Student: Which surface of the Bacteroidales DUF3791 domain-containing protein does this nanobody cover?

The target sequence is: MPVTEEELKTIFASSCIESAARAIGCPASEMYLRMKRINLIENYIWEFYDVLHTQSRVYVTEDILKTLDIWEKKAGINH

The starting nanobody is: QVQLQESGGGLVQPGGSLRLSCAASGTTLSLGLLGWYRQAPGKERELVASIFSSGSASYAESVEGRFTISRDNVKNTLYLQMNSLKPEDTAMYYCRDLATLSWGQGTQVTVSS

A model of the two together, with the target as the first chain:
Amino acid sequence: MPVTEEELKTIFASSCIESAARAIGCPASEMYLRMKRINLIENYIWEFYDVLHTQSRVYVTEDILKTLDIWEKKAGINH
Amino acid sequence: QVQLQESGGGLVQPGGSLRLSCAASGTTLSLGLLGWYRQAPGKERELVASIFSSGSASYAESVEGRFTISRDNVKNTLYLQMNSLKPEDTAMYYCRDLATLSWGQGTQVTVSS
């Protein structure tokens, strides 16, 4: 059975959460909740899958963390 | 008011070149992912080129080797250098700050003999 695009995006999003968590030294569950609070998973990672998944894991992780910071600041969330 | 503003479009002959520019009015472009989209009449808007904060760029197959996306941190400007233009490149071109989900107003590029 071929892997669906939805399955690929789910795997990619999970990998992005784990890589971002590892990069800042927090549990993946904590990173997930940070991203979920501001809808980063659906409205950024999923939305721009076609662009993001073509790049190296390091560059994507750096981009996602930068975007997380931008979106948290826009929402008035301080850590 | 904060808006993204494109410039540099126009009428050009096949094989010609144009350089598009994009700047934010009243603020700066984000330091995140930026891109150029285009929309031809009767078609959906499509991503043409993107540039990550790292400087890594990605291109649609139809423009790779002919278009170059770049950013100038001093001028806070996003560029699209378009070479070897073809009639099928005719479209409204939009800049987008993907990290903020902001769009520009668009600039028309028309490639016609």

Tutor: It covers a largely helical face, including the target's Phe48, Val51, Leu52, Tyr59 and Trp71, along with Gln55 in a loop. Numbering runs sequentially along each chain, with no antibody scheme. Every structure and binding effect here is predicted, and none is measured.

Student: What does p.Ser58Gly do to the nanobody?

Tutor: The modelled interaction gets stronger, making this the baseline. In CDR2, Ser58 only grazes the target's Thr54 and Gln55, and glycine makes no lasting contact, so the contacts don't explain the gain.

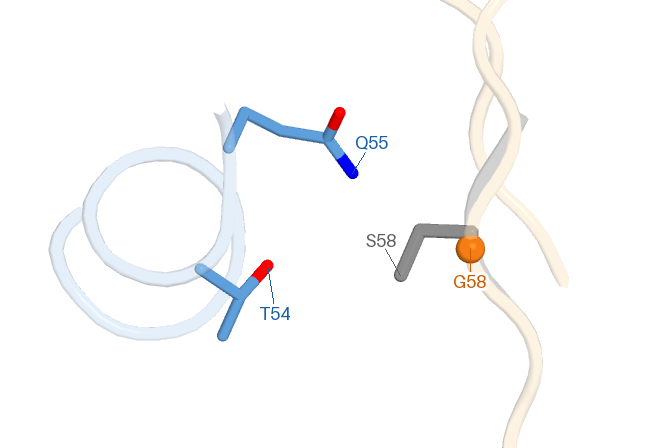
The p.Ser58Gly site near target Thr54 and Gln55, with old side chains gray, new ones orange and target residues blue. The close-ups each come from a single predicted structure, whose polar contacts are dashed; the text goes by what most predictions agree on, which may be fewer bonds.

Student: What about p.Ser56Thr/p.Leu98Lys/p.Ala99Ser?

Tutor: The calculation strongly disfavors it. In the baseline, CDR2's Ser56 hydrogen-bonds to target Gln55, while in CDR3 Leu98 rests on target Phe48 and Ala99's backbone bonds to target Trp71. The mutant has no reliable pose. A charge against Phe48 may be costly, but no mutation is isolated.

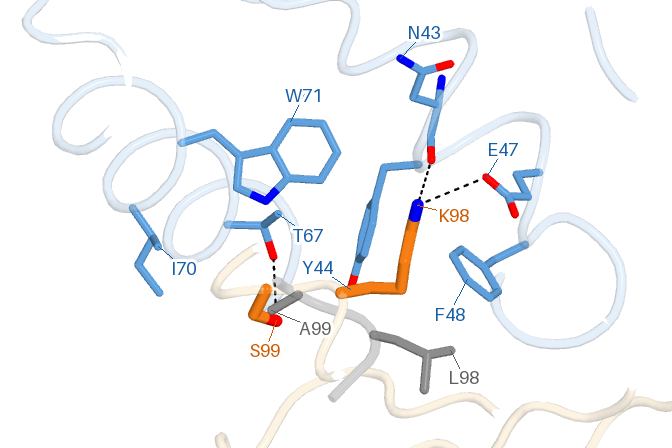
Mutations p.Leu98Lys/p.Ala99Ser near target Tyr44, Phe48 and Trp71.

Student: And p.Thr28Asp/p.Leu98Phe/p.Ala99Val?

Tutor: The modelled interaction gets much weaker, with no dependable placement. CDR1's Thr28 has no stable contact to lose, so I suspect the bulkier CDR3 pair beside the target's Phe48 and Trp71.

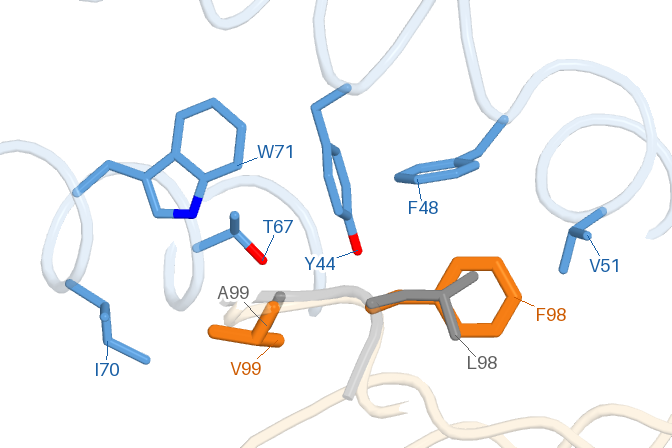
Mutations p.Leu98Phe/p.Ala99Val near target Phe48 and Trp71.

Student: How does p.Phe52Gly/p.Leu98Tyr/p.Leu101Trp fare?

Tutor: It is heavily disfavored by the calculation, and its pose is uncertain. It removes the CDR2 ring that lies on target Leu52, Gln55 and Asp63, and enlarges both CDR3 leucines touching target Phe48. Either could be responsible.

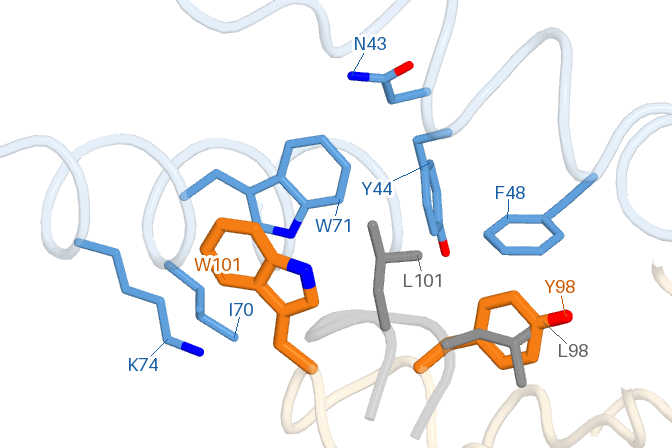
Mutations p.Leu98Tyr/p.Leu101Trp near target Phe48, Trp71 and Lys74.

Student: What happens with p.Phe52Ala/p.Leu98Val/p.Ala99Leu?

Tutor: The modelled interaction gets stronger, and all three mutations carry forward. The nanobody shifts. Ala52 gives up the ring's packing, Val98 meets target Tyr44 as well as Phe48 and bonds to Trp71 through its backbone, and Leu99 reaches target Lys66, Thr67 and Ile70. In CDR1, Leu33 gains target Tyr44, Phe48 and Leu52, although the nanobody's Arg96 and Leu101 lose their packing on Phe48. The redistributed bulk may fit better, but the credit belongs to the set.

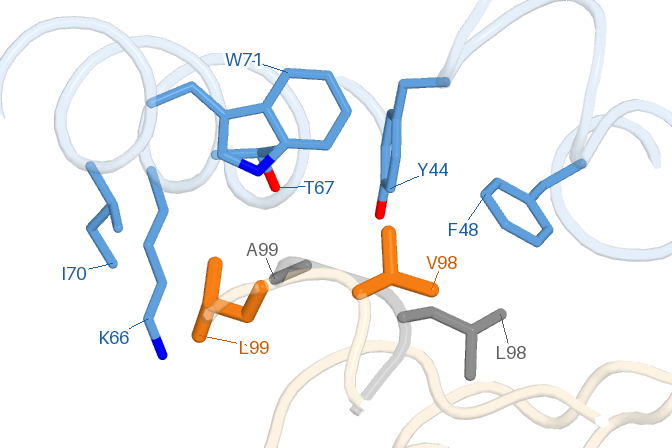
Mutations p.Leu98Val/p.Ala99Leu among target Tyr44, Phe48, Lys66, Thr67, Ile70 and Trp71.

Student: What comes of p.Leu31Ser?

Tutor: The calculation favors it, and it joins the baseline. Leu31 in CDR1 has no regular partner, whereas serine hydrogen-bonds to target Lys66. A small polar group plausibly suits that charged neighbor better.

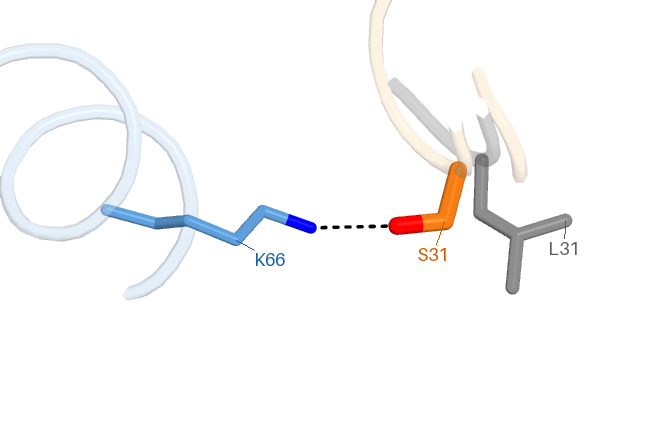
Mutation p.Leu31Ser beside target Lys66.

Student: And p.Leu33Arg/p.Ala52Ser/p.Tyr59Lys?

Tutor: Here the modelled interaction gets far weaker. Arg33 keeps most of leucine's packing, hydrogen-bonds to target Tyr44 and forms a salt bridge with target Asp63. Ser52 bonds to target Gln55, while the nanobody's position 59, in CDR2, loses a faint touch on target Asp50. Partly burying arginine's charge may cost more than the new bonds repay.

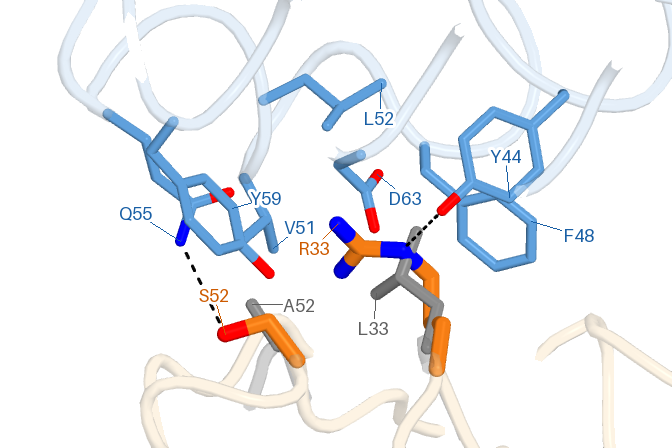
Mutations p.Leu33Arg/p.Ala52Ser near target Tyr44, Phe48, Gln55 and Asp63.

Student: What about p.Tyr59Ser alone?

Tutor: The modelled interaction is essentially unchanged, so the baseline stays. The brush with target Asp50 goes, as does Leu33's packing on target Val51. This nanobody tyrosine seems to contribute little.

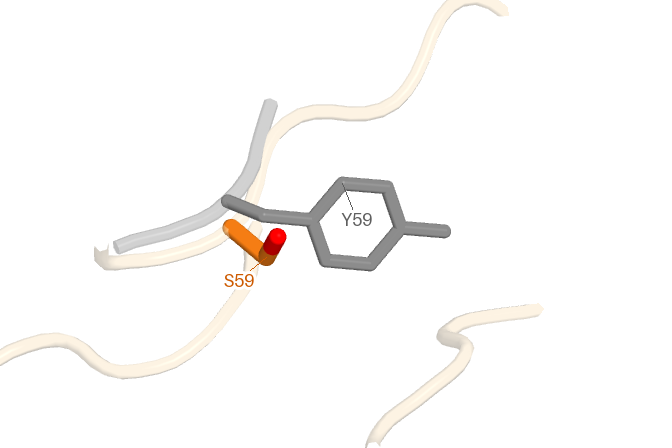
Mutation p.Tyr59Ser, with no target residue close enough to draw.

Student: How about p.Ser50Val/p.Ser54Ala/p.Ala57Met in CDR2?

Tutor: It is disfavored by the calculation. Val50 adds target Val51 to serine's contact with Phe48, and Met57, like alanine, merely skims Val51. Ala54 trades the hydrogen bond to target Gln55 for packing and a backbone bond with target Tyr59, to which the nanobody's Ser53 loses its own backbone bond. Lost polar contacts may outweigh the added packing.

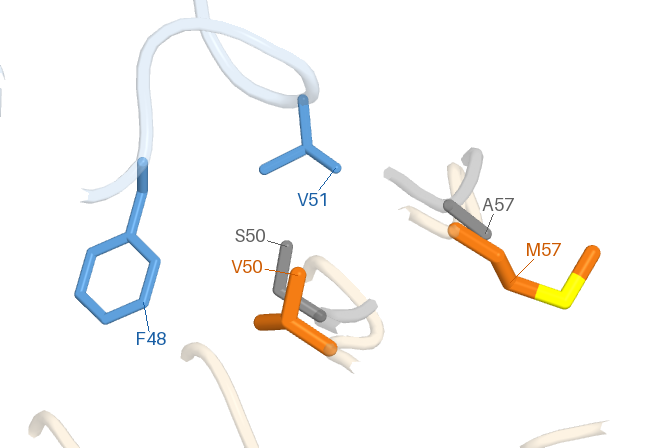
Mutations p.Ser50Val/p.Ala57Met near target Phe48 and Val51.

Student: And p.Ser50Arg/p.Val98Leu/p.Leu101Phe?

Tutor: A much weaker modelled interaction results, without a trustworthy pose. Ser50 and Val98 sit against target Phe48, and Leu101 against target Trp71 and Lys74. All three grow, so crowding is plausible. Leucine is tolerated at 98 in the starting pose, so context may matter.

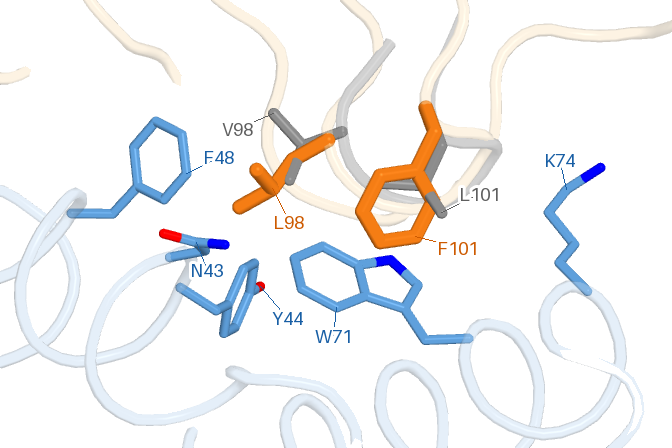
Mutations p.Val98Leu/p.Leu101Phe, laid onto the baseline pose, near target Tyr44, Phe48, Trp71 and Lys74.

Student: What does p.Ser54Asn change?

Tutor: The calculation finds little difference, and serine stays. Asparagine preserves the hydrogen bond to target Gln55 and adds packing on target Tyr59. Either small polar residue appears to serve.

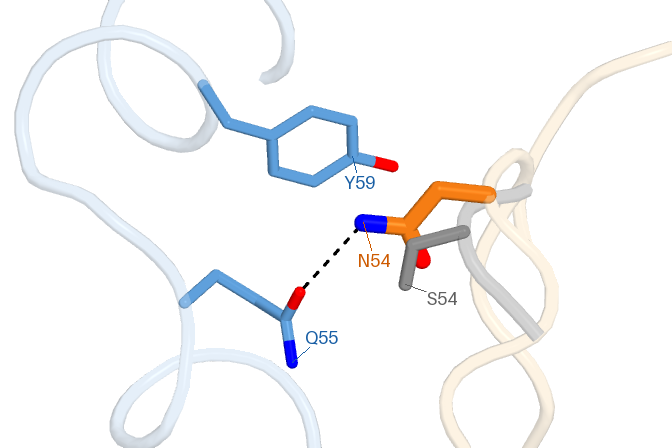
Mutation p.Ser54Asn beside target Gln55 and Tyr59.

Student: And p.Leu99Met?

Tutor: The modelled interaction gets weaker. Methionine keeps target Lys66, Ile70 and the backbone bond to Trp71, but drops Thr67, and the nanobody's Ser31 loses its bond to Lys66. Branched leucine probably fills this spot better than a flexible, straight chain.

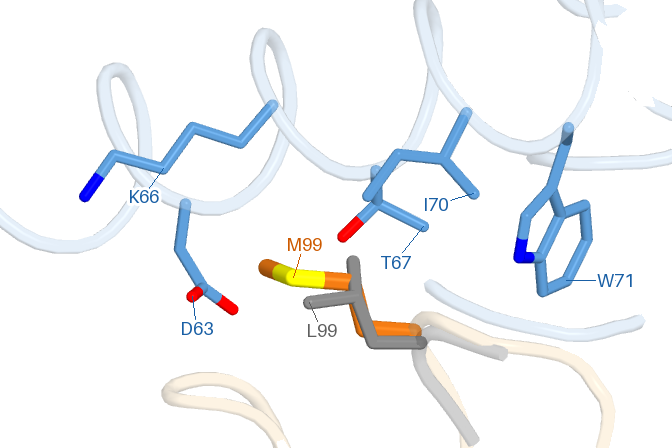
Mutation p.Leu99Met near target Lys66, Thr67, Ile70 and Trp71.

Student: What about p.Thr28Asp/p.Leu33Val/p.Tyr59Asn?

Tutor: This mutant is favored by the calculation and becomes the baseline. Asp28 and Asn59 make no lasting contacts. Val33 holds target Tyr44 and Phe48 but releases Val51 and Leu52. The nanobody's Ala52 now packs on Val51, Ser54 gains a backbone bond to target Tyr59, and Ser31's bond to Lys66 becomes a backbone one, while framework Tyr37 loses its bond to target Glu47. A shorter residue 33 may let CDR2 settle, though that mutation isn't tested alone.

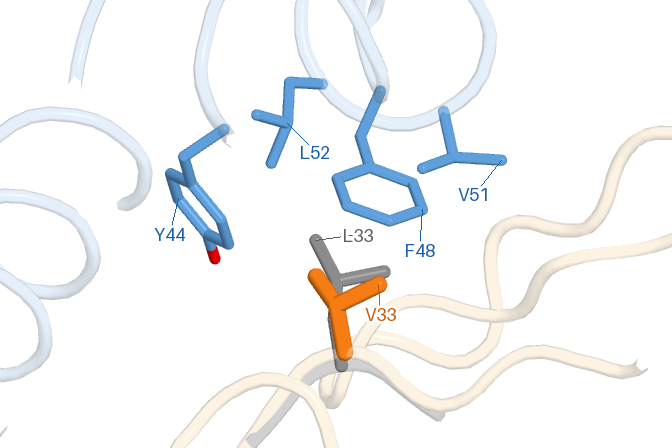
Mutation p.Leu33Val near target Tyr44, Phe48, Val51 and Leu52.

Student: What does p.Val98Tyr do?

Tutor: The modelled interaction weakens sharply, and no credible pose emerges. Valine nestles against target Tyr44 and Phe48 with its backbone bonded to Trp71, and tyrosine is probably too large for that space. This time a single mutation is responsible.

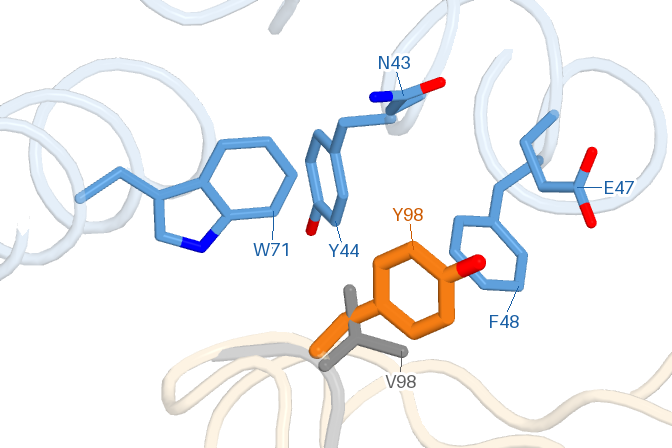
Mutation p.Val98Tyr near target Tyr44, Phe48 and Trp71.

Student: And p.Ser50Tyr/p.Ala52Val/p.Leu101Trp?

Tutor: The calculation disfavors it by a wide margin and cannot place it with confidence. Side chains grow against target Phe48, Val51, and the Trp71 and Lys74 pair, respectively. Any of them might obstruct the fit.

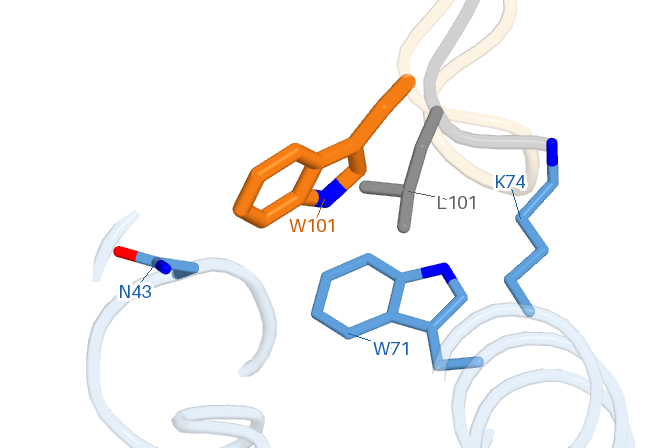
Mutation p.Leu101Trp near target Trp71 and Lys74.

Student: How does p.Ser31Leu/p.Val98Phe/p.Leu99Ala turn out?

Tutor: The modelled interaction gets far weaker, leaving the pose unresolved. The mutant undoes the serine favored beside target Lys66, puts a ring against target Tyr44 and Phe48, and removes the side chain covering target Thr67 and Ile70. Earlier single mutations make all three suspect.

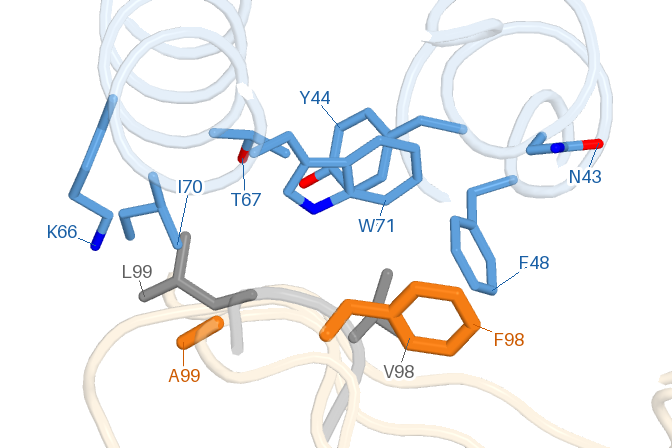
Mutations p.Val98Phe/p.Leu99Ala near target Tyr44, Phe48, Thr67 and Ile70.

Student: What about p.Ser50Asp/p.Gly58Lys/p.Arg96Gly?

Tutor: It is strongly disfavored by the calculation, with no convincing pose. Gly58 and CDR3's Arg96 only brush target Val51 and Phe48, respectively, while Ser50 rests on Phe48. Aspartate there may be ill suited to the ring and the nearby acidic Glu47, though the other mutations could matter too.

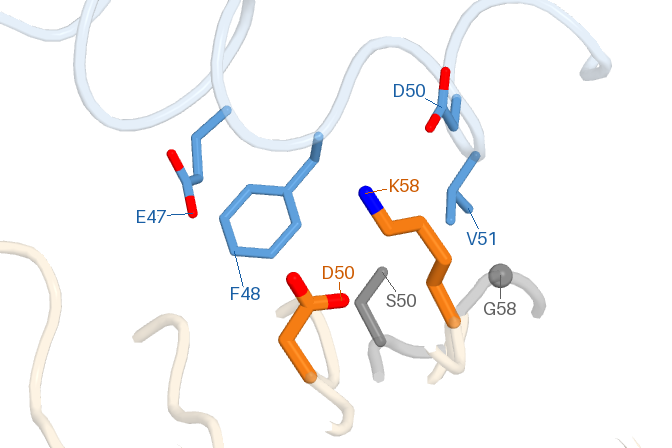
Mutations p.Ser50Asp/p.Gly58Lys near target Glu47, Phe48, Asp50 and Val51.

Student: And p.Gly58Arg/p.Leu99Phe/p.Thr100Tyr?

Tutor: The modelled interaction gets much weaker. Arg58 packs on target Asp50 and Val51, Phe99 retains leucine's contacts, and CDR3's position 100 goes from grazing target Lys74 to a backbone bond with it. However, Ser31 loses its bond to Lys66, and Ala52 and Ser56 lose their hold on Val51. The added bulk may displace those small residues.

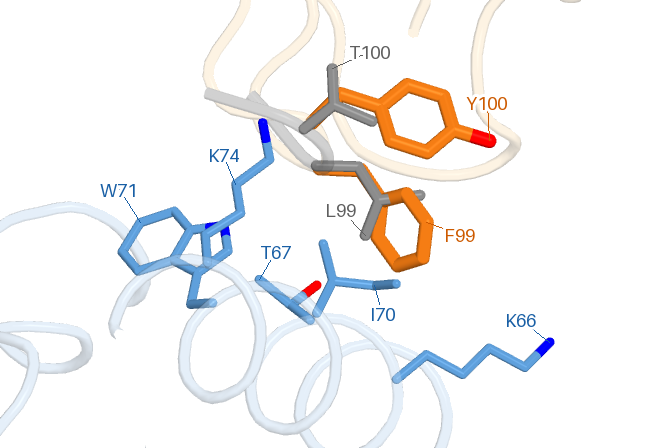
Mutations p.Leu99Phe/p.Thr100Tyr near target Lys66, Ile70, Trp71 and Lys74.

Student: Which design comes out best overall?

Tutor: The baseline carrying p.Thr28Asp/p.Leu31Ser/p.Leu33Val/p.Phe52Ala/p.Ser58Gly/p.Tyr59Asn/p.Leu98Val/p.Ala99Leu. Its modelled interaction is far stronger than the starting one, and its interface is predicted with confidence.

Its sequence is: QVQLQESGGGLVQPGGSLRLSCAASGTDLSSGVLGWYRQAPGKERELVASIASSGSAGNAESVEGRFTISRDNVKNTLYLQMNSLKPEDTAMYYCRDVLTLSWGQGTQVTVSS

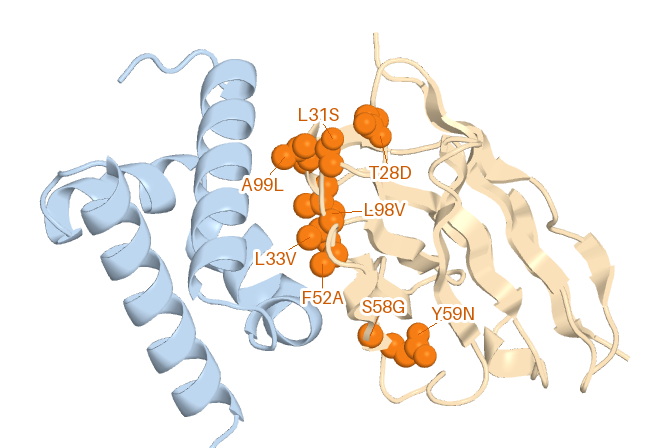
The final complex, target pale blue and nanobody pale orange, with side chains that differ from the start as orange spheres.

Student: So what does this target want from a binder?

Tutor: The predictions favor compact aliphatic side chains against its aromatic patch: valines at nanobody positions 33 and 98 on Tyr44 and Phe48, supported by framework Leu47. They favor leucine at 99 across the target's Lys66, Thr67 and Ile70, and retain leucine at 101 on its Trp71 and Lys74, with the backbones of 98 and 99 bonded to Trp71.

Elsewhere they favor small residues: Ser31 by target Lys66, Ser50 on Phe48, Ala52 and Ser56 on Val51, and Ser53 and Ser54 bonding to the target's Tyr59, with serine or asparagine at 54 reaching Gln55.

The clearest things to avoid are tyrosine at 98 and methionine at 99. Charges at 33 or 50 and rings at 50 or 101 also look unfavorable, though that evidence comes only from combined mutations.